Researcher: The target is the bacterial phosphocarrier protein NPr: MTKCTLKIVNEKGLHARASAKLVEVVEAFDAQAEVAKDGMSASGDSIMGLLMLAASKGTFIDVETSGPDAEALAEALTALVADKFGEGA

The starting binder is an antibody Fv: VH: DVQLKQSGSSLVQPSQSLSVTCTVSGFSLTKYGVHWVRQSPGKGLEWLGVIYVKGNTKYNAAFISRLSITKDNSKSQVFFKMNSLQARDTAIYYCARATVLGYSFNLMDYWGQGTSVTVSS VL: DIQVTQTPSSLSASLGGKVTITCKTSQDVYNYLAWYQHKPGKGPRLLIHYASTLQPGIPSRFSGSGSGRDYSFSISNLEPEDIATYYCLQTEGSYTFGGGTKLEIK

Where do they meet?

Modeller: The site covers the target's helical stretches from Arg17 to Ala28 and Ala76 to Asp83, plus nearby loop residues including Phe29, Asp30, Asp69 and Glu87. H: and L: mark the binder's heavy and light chains, each numbered sequentially, and unprefixed residues are the target's. All structures and outcomes here come from computation, with no measured affinity behind them. Each mutant is compared with the template, the best design up to that point.

Researcher: H:Tyr52, in CDR-H2, packs against Glu27. Hypothetically, would H:Tyr52Thr make binding worse or better?

Modeller: Better, by prediction, so this becomes the template. Threonine hydrogen-bonds to Glu27, suggesting that a short hydroxyl side chain suits this carboxylate better than a bulky ring. H:Lys54 also gains a hydrogen bond to the Val26 backbone and H:Val100 meets Phe29, although H:Tyr103 loses its bond to Asp83.

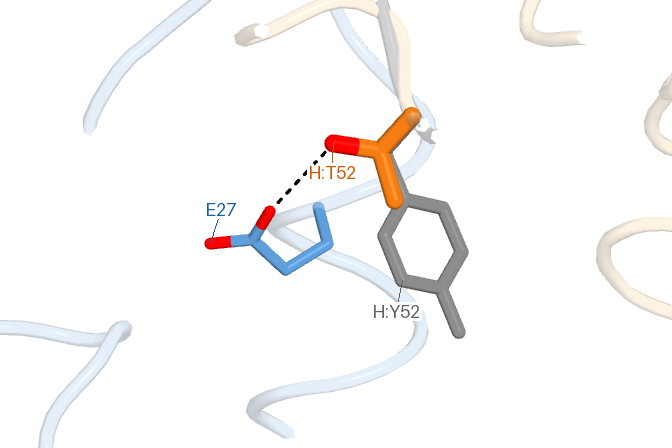
H:Tyr52Thr beside Glu27, with the old side chain gray, the new one orange and target residues blue. Only one of the repeated predictions is pictured each time, with dashes for its possible hydrogen bonds; the description keeps to bonds found in a majority of the models.

Researcher: H:Lys54 hydrogen-bonds to the backbone of Val26 and Ala31. If H:Lys54Asn were the only difference, would binding remain the same?

Modeller: No, it is predicted to decrease. Asparagine holds no steady contact, probably being too short to reach those backbone atoms. A new salt bridge from H:Lys58 to Glu27 does not compensate, and the lysine at H:54 stays.

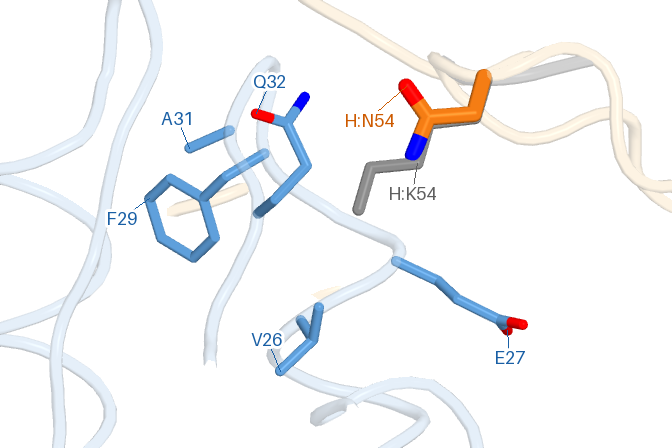
H:Lys54Asn with Val26, Glu27, Phe29, Ala31 and Gln32.

Researcher: H:Thr30, in CDR-H1, only grazes Asp30. Is H:Thr30Ile harmful or helpful to the complex?

Modeller: Neither; it is predicted to be roughly neutral. Isoleucine packs against Asp30, but a hydrocarbon presumably gains little from a charged partner. The template is unchanged.

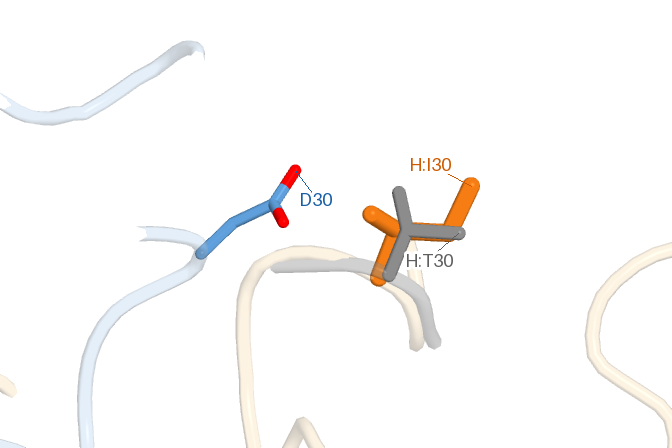
H:Thr30Ile beside Asp30.

Researcher: L:Thr91, in CDR-L3, makes slight contact with Lys21. Would L:Thr91Pro make binding worse or better?

Modeller: Worse in the model, so it is dropped. Proline has no lasting contact, and the H:Lys54–Val26, H:Val100–Phe29 and L:Tyr50–Asp83 interactions disappear, while H:Tyr103 bonds to Asp83 and L:Tyr32 meets Gly86. Such scattered changes suggest that proline's constrained backbone shifts how the antibody sits.

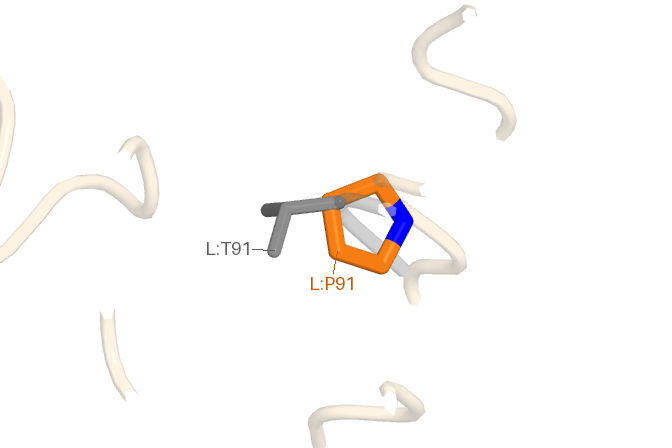
L:Thr91Pro, with no target residue near enough to be drawn.

Researcher: H:Ala98, in CDR-H3, has no steady contact with the target. With H:Ala98Gly alone, would binding stay the same?

Modeller: Yes, about the same is predicted. Glycine makes no steady contact either, so the methyl group seems to matter little. The template keeps alanine.

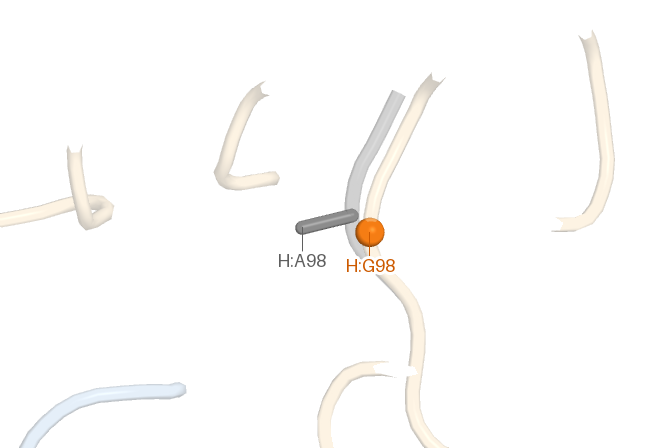
Close-up of H:Ala98Gly, with no target residue in drawing range.

Researcher: H:Thr30 brushes Asp30, and L:Tyr30, in CDR-L1, lies against Arg17, Gly86 and Glu87. Is H:Thr30Glu + L:Tyr30Lys harmful or helpful?

Modeller: Predicted to be very harmful, and it is discarded. The model finds no reliable way to place this antibody on the target. Glutamate might repel Asp30, while lysine gives up the ring's packing and might repel Arg17, but the pair does not reveal which replacement is responsible.

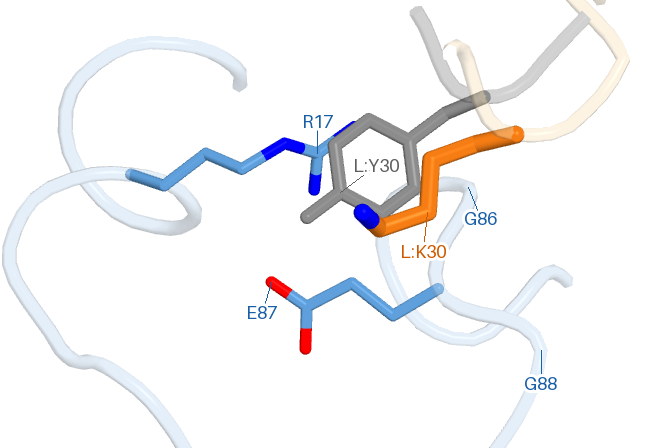
L:Tyr30Lys with Arg17, Gly86, Glu87 and Gly88.

Researcher: Nearby, L:Tyr32 rests against Lys21. Would L:Tyr32Asn weaken or strengthen binding?

Modeller: Neither, according to the prediction, so tyrosine stays. Asparagine only skims Arg17 and Lys21, and packing is lost between H:Val100 and Phe29, H:Tyr103 and Asp83, and L:Tyr30 and Gly86. The contacts do not explain why this costs so little.

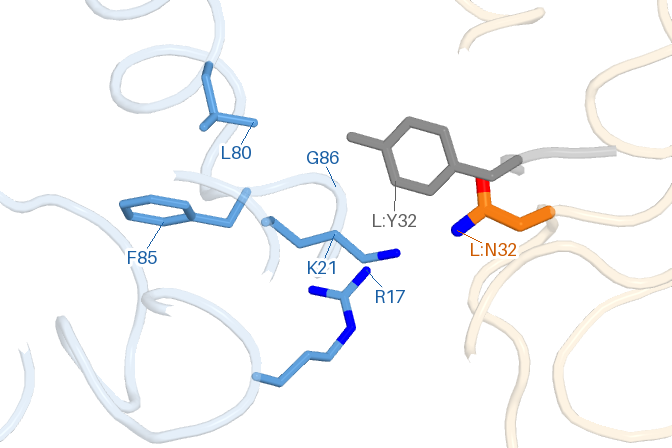
L:Tyr32Asn with Arg17, Lys21, Leu80, Phe85 and Gly86.

Researcher: In CDR-H3, H:Tyr103 packs against Ala79 and Asp83, while H:Asn106 hardly reaches Glu24 and Ala28. With H:Tyr103Asp + H:Asn106Phe, would binding remain the same?

Modeller: Yes, predicted binding is about level, and neither is kept. Aspartate has no steady contact, whereas phenylalanine covers Glu24, Glu27 and Ala28. H:Val53 also loses its packing on Asp30. A gain at H:106 may offset a loss at H:103, or both may matter little.

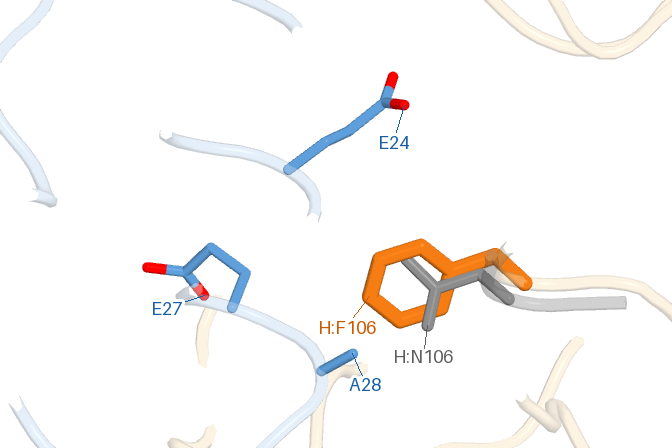
H:Asn106Phe with Glu24, Glu27 and Ala28.

Researcher: H:Phe105 sits against Lys21 and Val25, next to the lightly engaged H:Asn106. Does H:Phe105Leu + H:Asn106Ser harm or help?

Modeller: Neither; the pair is computed to be roughly neutral and is not adopted. Leucine packs against Glu24 and Val25, serine has no steady contact, and H:Tyr103 picks up Leu80. Leucine plausibly preserves enough hydrophobic cover over Val25.

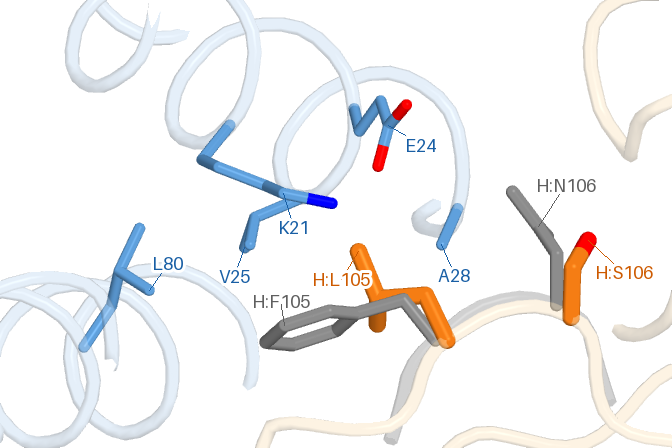
H:Phe105Leu + H:Asn106Ser with Lys21, Glu24, Val25, Ala28 and Leu80.

Researcher: L:Glu92 forms salt bridges with Arg17 and Lys21, and its backbone hydrogen-bonds to Lys21. Hypothetically, would L:Glu92Val make binding worse or better?

Modeller: Far worse, by prediction, so glutamate stays. No dependable arrangement of the complex emerges. Valine cannot pair with either positive charge, which suggests that those salt bridges help anchor the antibody.

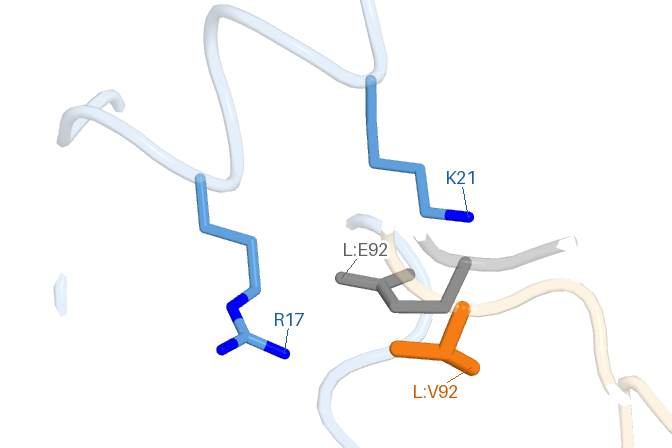
L:Glu92Val with Arg17 and Lys21.

Researcher: L:Tyr50, in CDR-L2, hydrogen-bonds to Asp83. If L:Tyr50Thr were the only change, would binding hold level?

Modeller: Yes, it is expected to stay about the same. Threonine loses steady contact, but H:Tyr103 now bonds to Asp83 and packs against Leu80, so one tyrosine may be standing in for the other. The template is unchanged.

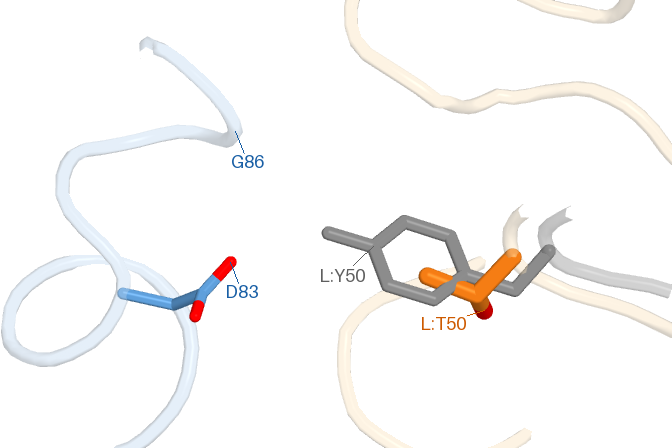
L:Tyr50Thr with Asp83 and Gly86.

Researcher: L:Gly93, in CDR-L3, has no steady contact with the target. Is L:Gly93Leu harmful or helpful?

Modeller: Helpful in the prediction, and it joins H:Tyr52Thr in the template. Leucine packs against Ala20, Lys21 and Glu24, probably covering helix surface that glycine leaves bare. Even charged residues offer carbon stems for such packing. H:Lys31 also gains a salt bridge to Asp30, while the L:Glu92 backbone loses its bond to Lys21.

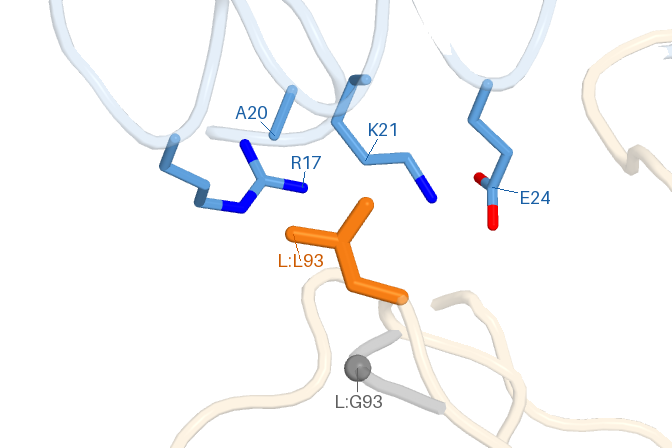
L:Gly93Leu with Arg17, Ala20, Lys21 and Glu24.

Researcher: H:Tyr103 still lies against Ala79 and Asp83, and H:Asn106 just brushes Glu24 and Ala28. Would H:Tyr103Leu + H:Asn106His make binding worse or better?

Modeller: Better, as modelled, and both enter the template. Leucine retains the packing on Ala79 and Asp83. Histidine packs against Glu24, Glu27 and Ala28 and hydrogen-bonds to the Glu24 backbone, while H:Asn56 gains packing on Glu27. Unlike the earlier aspartate and phenylalanine pair, this one keeps contact at H:103 and puts a hydrogen-bonding ring at H:106. That may explain the gain, but neither replacement can be credited alone.

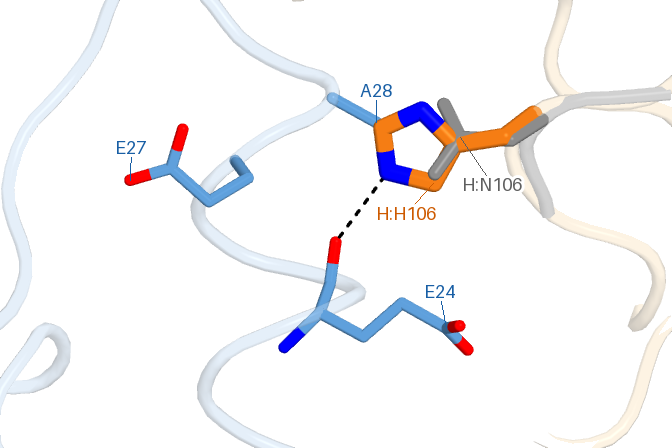
H:Asn106His with Glu24, Glu27 and Ala28.

Researcher: In this template, L:Glu92 still forms salt bridges with Arg17 and Lys21. With L:Glu92Gly alone, would binding remain the same?

Modeller: No, it is predicted to fall sharply, and the mutant is dropped. Glycine scarcely touches either residue, and L:Leu93 loses its packing on the helix. New contacts from H:Phe105 to Ala76, the L:Thr91 backbone to Lys21 and L:Tyr95 to Glu24 do not make up for it. Since valine and glycine both fare badly, the missing carboxylate is the likeliest common cause.

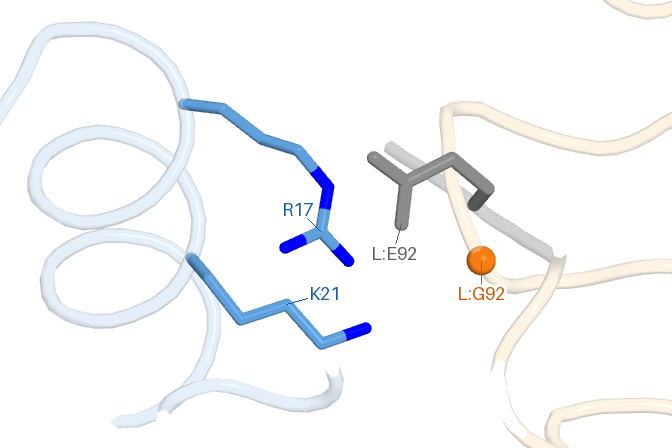
L:Glu92Gly with Arg17 and Lys21.

Researcher: H:Thr30 remains in glancing contact with Asp30. Is H:Thr30Leu harmful or helpful?

Modeller: Neither; the prediction is roughly neutral, and threonine stays. Leucine also only grazes Asp30, so the extra hydrophobic bulk seems to find nothing useful to cover.

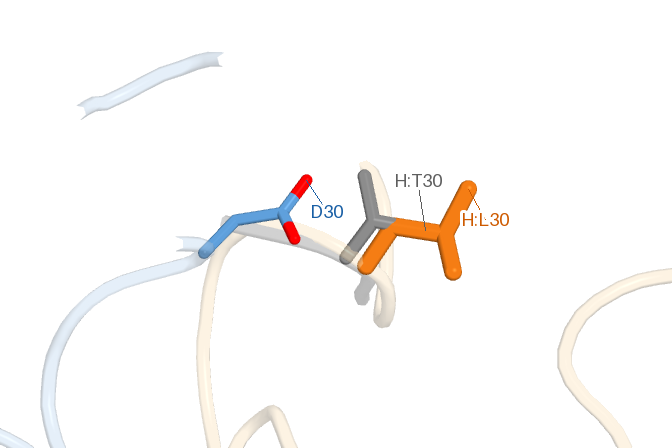
H:Thr30Leu beside Asp30.

Researcher: H:Asn56, in CDR-H2, packs against Glu27 and hydrogen-bonds to it. Would H:Asn56His make binding worse or better?

Modeller: Neither, by prediction, so asparagine stays. Histidine makes the same kinds of contact with Glu27, and either side chain can apparently supply the hydrogen-bond donor.

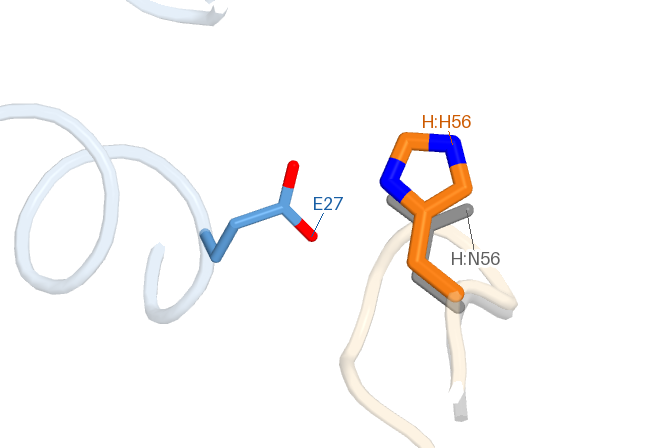
H:Asn56His beside Glu27.

Researcher: And if H:Thr30Asn were the only difference, at that same light contact with Asp30, would binding remain the same?

Modeller: Yes, it is computed to stay about the same, and the template stands. Asparagine hardly touches Asp30 either. With isoleucine and leucine also making little difference, this looks like an edge position that tolerates varied uncharged side chains.

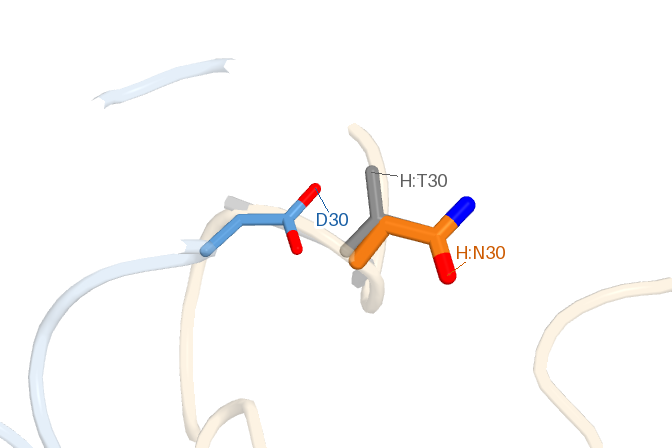
H:Thr30Asn beside Asp30.

Researcher: Which design is best overall?

Modeller: The one carrying H:Tyr52Thr + H:Tyr103Leu + H:Asn106His + L:Gly93Leu. It is predicted to bind far better than the starting antibody, and its interface is modelled with confidence.

Its sequences are: VH: DVQLKQSGSSLVQPSQSLSVTCTVSGFSLTKYGVHWVRQSPGKGLEWLGVITVKGNTKYNAAFISRLSITKDNSKSQVFFKMNSLQARDTAIYYCARATVLGLSFHLMDYWGQGTSVTVSS VL: DIQVTQTPSSLSASLGGKVTITCKTSQDVYNYLAWYQHKPGKGPRLLIHYASTLQPGIPSRFSGSGSGRDYSFSISNLEPEDIATYYCLQTELSYTFGGGTKLEIK

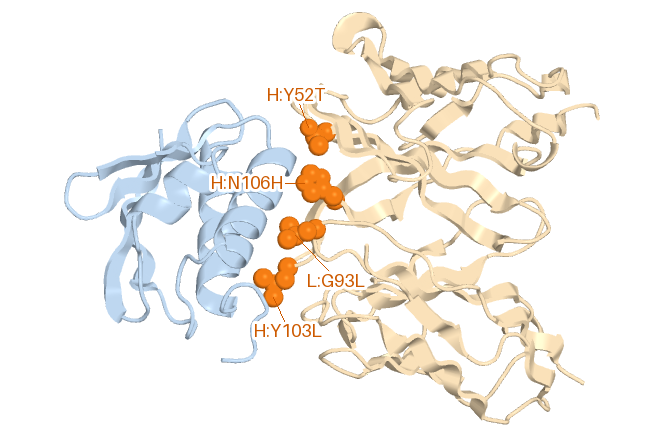
The whole final complex, with the target pale blue, the binder pale orange and the side chains that differ from the start as orange spheres.

Researcher: What does this target want from a binder?

Modeller: The predictions favor close coverage of the helix from Arg17 to Ala28, with matching polar groups at each end. At one end, they favor glutamate at L:92, paired with Arg17 and Lys21, and a hydrophobic leucine at L:93 over Ala20, Lys21 and Glu24. At the other, they favor a small hydroxyl side chain at H:52 for Glu27, a donor such as asparagine or histidine at H:56, and a long lysine at H:54 reaching the Ala31 backbone.

In CDR-H3, they favor leucine at H:103 together with histidine at H:106, and hydrophobic cover of Val25 from H:105. The best model also retains H:Lys31 paired with Asp69, H:Val53 and H:Val100 against Phe29, and L:Tyr30 against Arg17 and the Gly86 loop, though their individual contributions are unknown.

The replacements at H:98, L:32 and L:50, and the uncharged ones at H:30, make little predicted difference. The predictions argue against shortening H:Lys54 to asparagine, putting proline at L:91, combining glutamate at H:30 with lysine at L:30, and above all removing the negative charge at L:92.